User: A helix-end phenylalanine, flanked by arginine and glycine, marks this site on a putative pre-16S rRNA nuclease from Pseudomonadota. What suits a nanobody here?

Target: MSLDQALSVPASQQSFLAFDFGLKRTGVAVGNRMLRQATPQATVVAEGDARFAHIEKRIKEWAPDALVVGVPFHPDGASHENTLRAQKFARQLRGRFGLNVYEVDERYSTTEAISAGAKDADAASACIILEQFLRSLP

Starting nanobody: EVQLVESGGGLVQPGGSLRLSCAASGFTLSFYGISWVRQAPGKGLEWIGRINYIGLTIYNPSLKSLVTISRDNSKNTLYLQMNSLRAEDTATYYCARNDYDSNGLAYWGQGTTVTVSS

A model of the two together, with the target as the first chain:
């Protein structure tokens, strides 16, 4: 997340849900600005618009002030198909749920989640995304 | 053109109830998250709550027992029901819409004023 984006996060926004978007599986993490730590949540296993009903339940449960979405890029920063899909997902969250959504560049955050094991990888990746976001906040 | 128009404000006695309306035009209300926000005289903006595209409501915890947000999709209109009103609830009340492409509340109504006084 750029310095300009970090400075645009209002101090009143203290709690967050983060997502590691995938077509069939979306990793979920929750955290807050005071602790600067993320806790994994159950992965959303759903495709298409059905995933938003699951996400709605998480938003109801945690009542986050804003959302965070990891965005994957090629190593050189070029967009690929999953980049565009993650960005579309962020747009849909923002407009449909009426929450601010902050995007985190996954190139700088992801390697350790993969080594944690396939079953936990989605939630672990969402935690890494969220902790990167929280550490960037003033 | 996206427009939001609040109505239903006025003078109400302490302990009373009031329902505000927010008529939307230029867009379909049920495709968006929509918020109610208020501003008391001389104070900053206070977020009241939000209804999302499928109808789930989330409220400011300090106001949760006093307010209910609902909508009527056939009239493209959002409502704020307020109960047990107190003098501190005197404010201008706004509805505001998010946008898909940018953070923040992008479109605001002109507001409707509620005065709680004997």
């Amino acid at each position: 997340m750029s310095l300009d984006q970090a400075l645009s996060v209002p101090a009143s926004q203290q709690s967050f849900l983060a997502f590691d978007f995938g077509l069939k599986r979306t990793g979920v993490a929750v955290g807050n600005r005071m602790l600067r730590q993320a806790t994994p949540q159950a992965t959303v296993v759903a495709e298409g618009d059905a995933r938003f009903a699951h996400i709605e339940k998480r938003i109801k449960e945690w009542a986050p002030d804003a959302l965070v979405v990891g965005v994957p890029f090629h190593p050189d920063g070029a967009s690929h198909e999953n980049t565009l899909r993650a960005q579309k997902f962020a747009r849909q969250l923002r407009g449909r749920f009426g929450l601010n959504v902050y995007e985190v560049d996954e190139r700088y955050s992801t390697t350790e989640a993969i080594s944690a094991g396939a079953k936990d990888a989605d939630a672990a990746s969402a935690c890494i995304i969220l902790e990167q976001f929280l550490r960037s906040l003033p | 053109e996206v427009q939001l128009v609040e109505s239903g404000g006025g003078l109400v006695q302490p302990g009373g109830s009031l329902r505000l309306s927010c008529a939307a035009s230029g867009f379909t209300l049920s495709f968006y998250g929509i918020s109610w926000v208020r501003q008391a005289p001389g104070k900053g903006l206070e977020w009241i709550g939000r209804i999302n595209y499928i109808g789930l409501t989330i409220y400011n915890p300090s106001l949760k027992s006093l307010v209910t947000i609902s909508r009527d999709n056939s009239k493209n209109t959002l409502y704020l029901q307020m109960n047990s009103l107190r003098a501190e609830d005197t404010a201008t009340y706004y509805c505001a819409r998010n946008d898909y492409d940018s953070n923040g509340l992008a479109y605001w109504g002109q507001g409707t004023t509620v005065t709680v006084s004997s």

Expert: Every structure and outcome here is computed, and none comes from an assay. Each trial is compared with the parent sequence, the best design so far. Numbering is sequential along each chain, not an antibody scheme.

User: Binder S102 in CDR3 only grazes target R94. What does S102->E do?

Expert: Predicted binding is far weaker, with no reliable pose. Glutamate can pair with arginine, so this slight contact doesn't explain the loss.

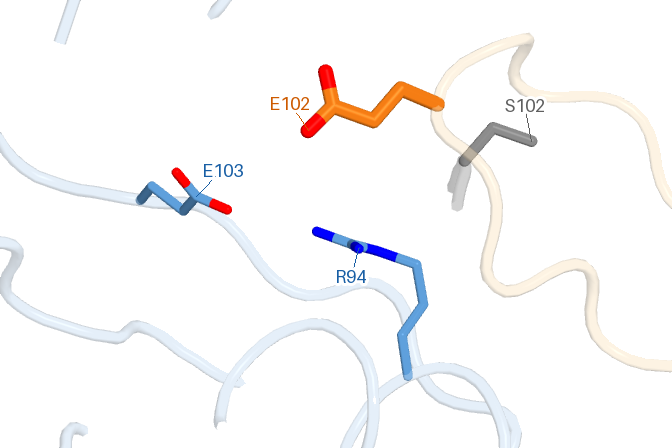
S102->E near target R94 and E103, with the old side chain gray, the new orange and target residues blue. These views use one predicted model apiece and draw its polar contacts as dashes; the text counts only contacts that most of the models share.

User: And F31->D, where CDR1 brushes target G95 and R96?

Expert: Predicted binding is essentially unchanged, so F31 stays. Aspartate brushes the same residues, suggesting a peripheral position, while binder I58 loses its packing against target I59.

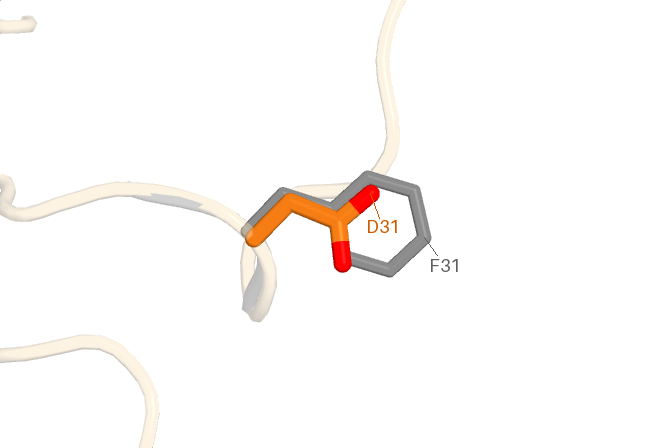
F31->D, with no target residue near enough to draw.

User: Binder Y53 in CDR2 rests against target R96 and F97, sharing a backbone hydrogen bond with R96. What about Y53->M?

Expert: Predicted binding becomes much weaker, and the pose is uncertain. Flexible methionine probably cannot replace the ring's broad packing surface.

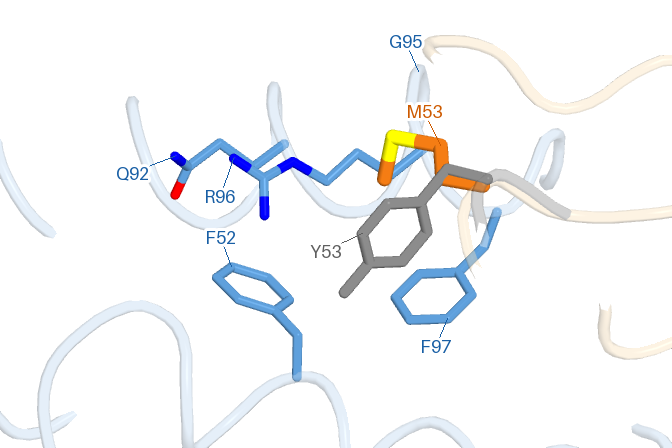
Y53->M near target F52, R96 and F97.

User: Binder N98 in CDR3 lies against target G98. How does N98->S fare?

Expert: Predicted binding is stronger, and S98 enters the parent sequence. Serine hydrogen-bonds to the backbone of target G95, although binder I58 loosens from target I59. The shorter side chain may fit better against the helix end.

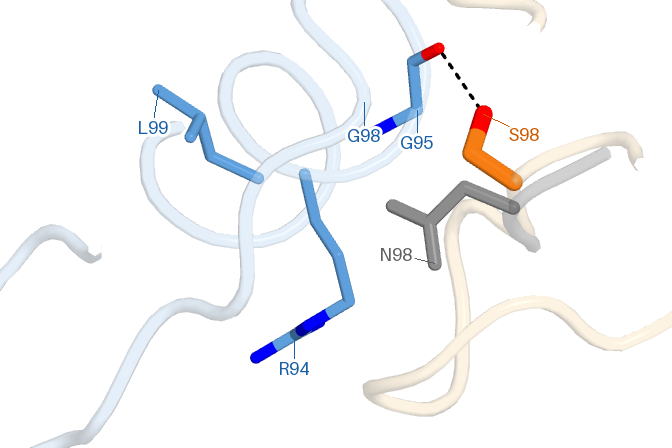
N98->S near target R94, G95 and G98.

User: Binder N103 hydrogen-bonds to target R94 and the V101 backbone, and touches N100. What follows from N103->Y?

Expert: Far weaker predicted binding, without a dependable pose. Bulky tyrosine likely cannot reproduce the compact amide's hydrogen bonds.

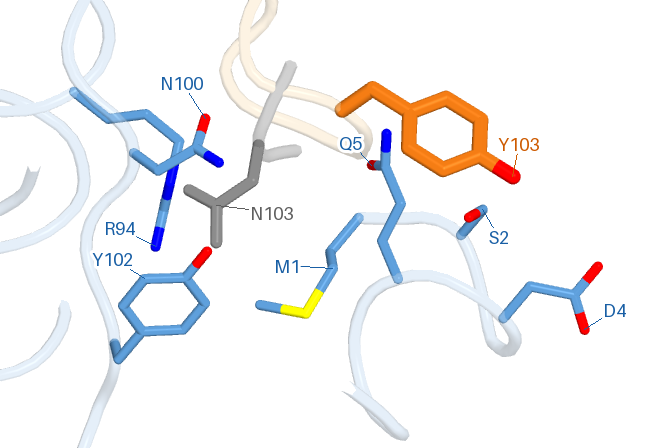
N103->Y near target R94, N100 and Y102.

User: What about Y32->L + G33->Q in CDR1? Y32 skims target G95 and R96, while G33 hydrogen-bonds to both, backbone to backbone.

Expert: The pair makes predicted binding much weaker and leaves the pose unresolved. Such close backbones may leave no room for glutamine, but neither substitution is tested alone.

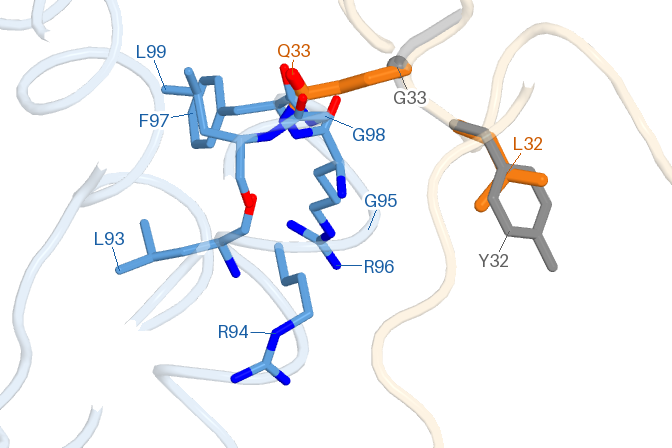
Y32->L + G33->Q near target G95, R96 and F97.

User: And I54->L + N103->S? Binder I54 touches target E56, while N103 bridges target R94 and V101.

Expert: Predicted binding is far weaker, with no trustworthy pose. Serine may be too short for that bridge, though this trial cannot separate the substitutions.

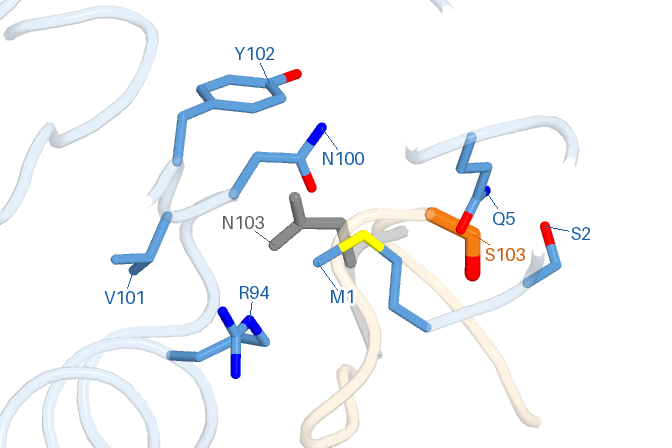
N103->S near target R94, N100 and V101.

User: Binder R50 in CDR2 hydrogen-bonds to the target's F97 backbone and lies along G98 and L99. What does R50->M do?

Expert: It gives much weaker predicted binding and no clear pose. Methionine offers a long chain for packing but cannot donate that hydrogen bond, a plausible cause.

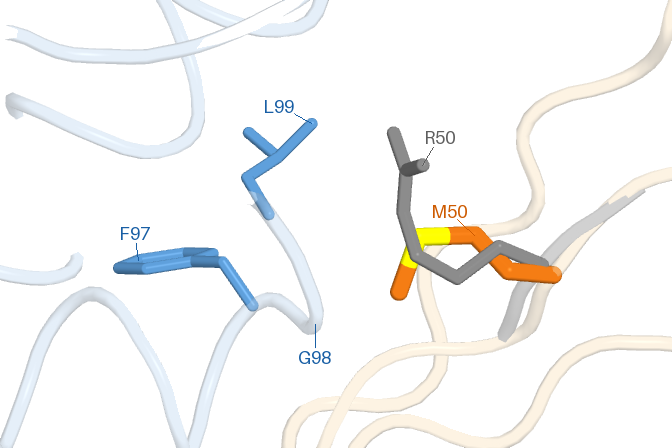
R50->M near target F97, G98 and L99.

User: How about I58->F + Y100->V? Binder I58 grazes target I59. Binder Y100 covers target R91, Q92, G95 and R96, and its backbone bonds to R94.

Expert: Predicted binding comes out far weaker, with no settled pose. Phenylalanine might crowd the target helix, but the two effects are not separated here.

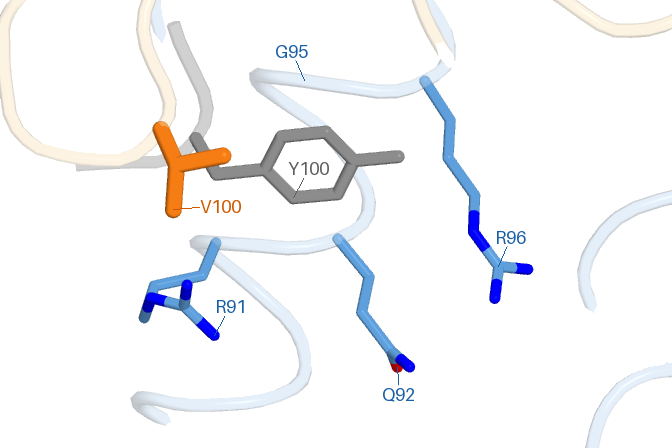
Y100->V near target R91, Q92, G95 and R96.

User: And Y32->R + R50->Q? Binder Y32 skims target G95 and R96, while R50 bonds to the target's F97 backbone.

Expert: Together they leave predicted binding much weaker and the pose unreliable. Glutamine may not reach that backbone, and the new arginine may be repelled by target R96. Either could be responsible.

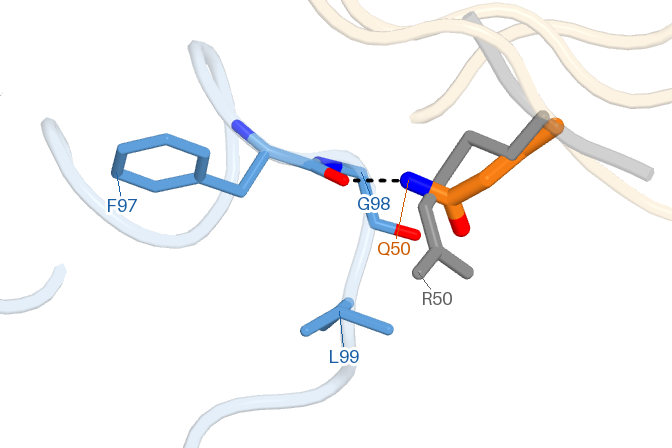
R50->Q near target F97, G98 and L99.

User: What about I54->L + Y100->V? Binder I54 meets target E56, and Y100 spans the helix carrying target R91.

Expert: Predicted binding is stronger, and both join the parent sequence. L54 touches target A53 as well as E56, while V100 keeps the contact with target R91 and the backbone bond to R94. Binder Y32 settles against target G95, and binder S98 shifts its bond to the target's R94 backbone.

Leucine's shape may suit its helix, or valine may let the loops settle, but neither earns sole credit. Their earlier partners, N103->S and I58->F, now look the likelier causes of those losses.

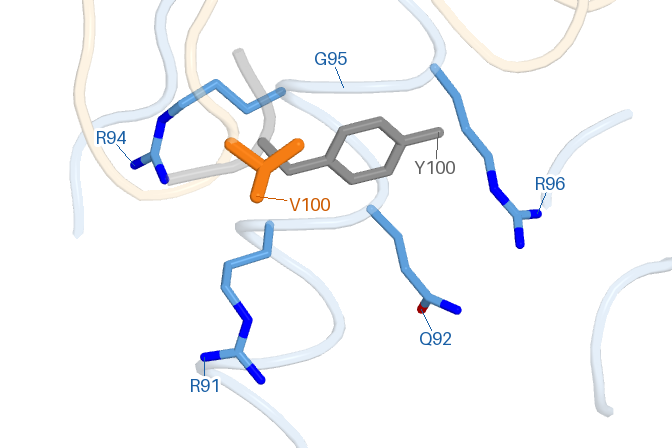
Y100->V near target R91, R94 and G95.

User: And Y53->Q + S102->W? Binder Y53 now nestles against target F52, R96 and F97, while S102 brushes target R94.

Expert: Predicted binding is much weaker, and no convincing pose emerges. Losing the ring may cost packing, as suspected with methionine, though tryptophan's bulk could also interfere.

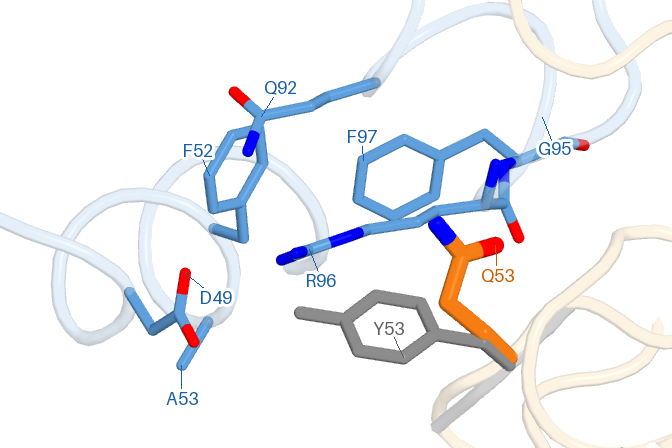
Y53->Q near target F52, R96 and F97.

User: What of R50->Y + Y53->I? Both old residues engage target F97, one by hydrogen bonding and one by packing.

Expert: Far weaker predicted binding follows, with the pose in doubt. Both positions fare poorly when changed alone, so both substitutions may contribute.

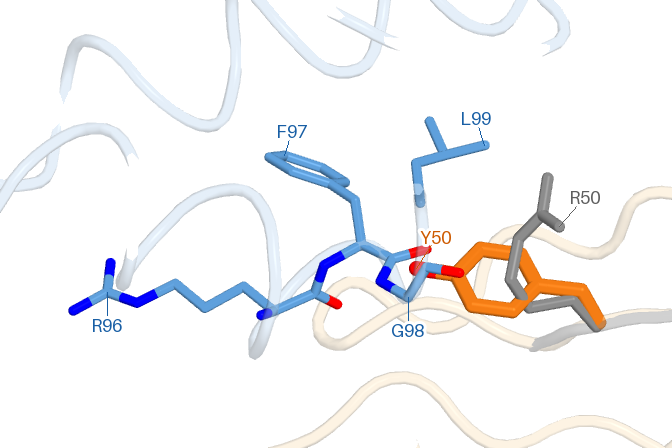
R50->Y near target F97, G98 and L99.

User: And N103->P, at the binder's bridge between target R94 and V101?

Expert: Predicted binding turns much weaker, without a credible pose. Proline's side chain cannot hydrogen-bond, and it may distort CDR3. Like the tyrosine and serine variants, this suggests the amide matters.

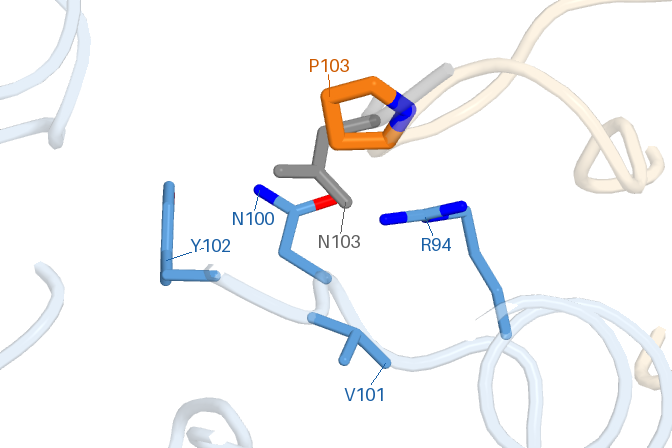
N103->P near target R94, N100 and V101.

User: Binder N52 in CDR2 now hydrogen-bonds to target E56 and touches F97. What does N52->L do?

Expert: It makes predicted binding stronger and is kept. Leucine gives up that bond but packs against target E56, I59 and F97, suggesting that this largely nonpolar patch prefers a hydrophobic partner. Binder R50 gains a hydrogen bond to the target's G98 backbone, and binder Y53 bonds to target D49 and, through its backbone, E56.

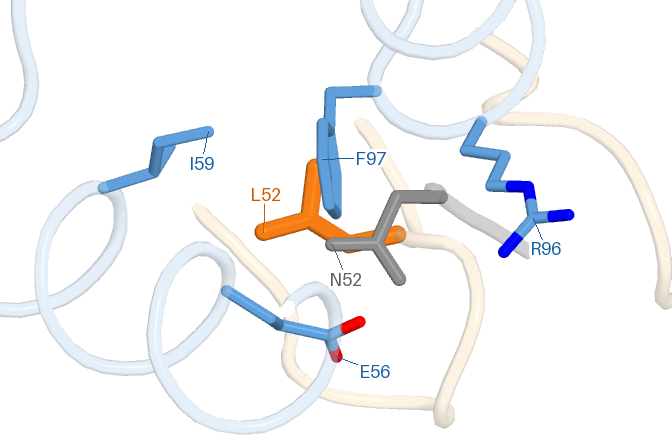
N52->L near target E56, I59 and F97.

User: Which design is best overall, and what does this target want?

Expert: The best carries N52->L + I54->L + N98->S + Y100->V, with a confidently modelled interface and far stronger predicted binding than the start.

Its sequence: EVQLVESGGGLVQPGGSLRLSCAASGFTLSFYGISWVRQAPGKGLEWIGRILYLGLTIYNPSLKSLVTISRDNSKNTLYLQMNSLRAEDTATYYCARSDVDSNGLAYWGQGTTVTVSS

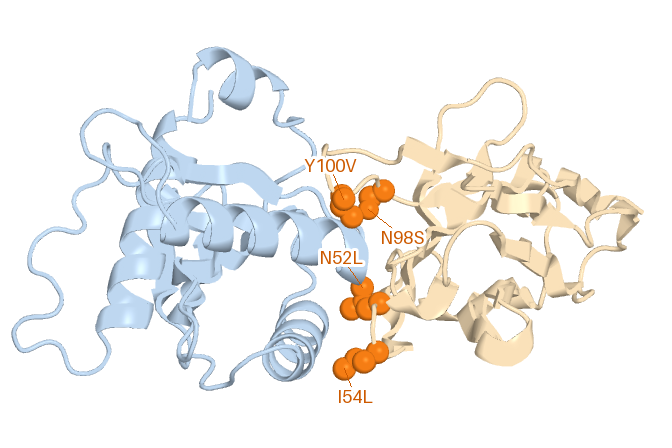
The whole final complex, with the target pale blue, the binder pale orange and side chains that differ from the start as orange spheres.

The predictions favor a binder that grips the target's exposed backbone from R94 to V101, using arginine at binder position 50, asparagine at 103, a small serine at 98 and probably glycine at 33. Around target F97 and the neighboring helix, they favor binder Y53's aromatic ring and leucine at 52, with L54 and V100 supported only as a pair. Binder D101 retains a salt bridge to target R91, though no trial tests it.

Binder position 31 tolerates aspartate. The predictions argue against replacing R50, Y53 or N103, against glutamate at 102 and, less certainly, against added bulk at 33 or 58.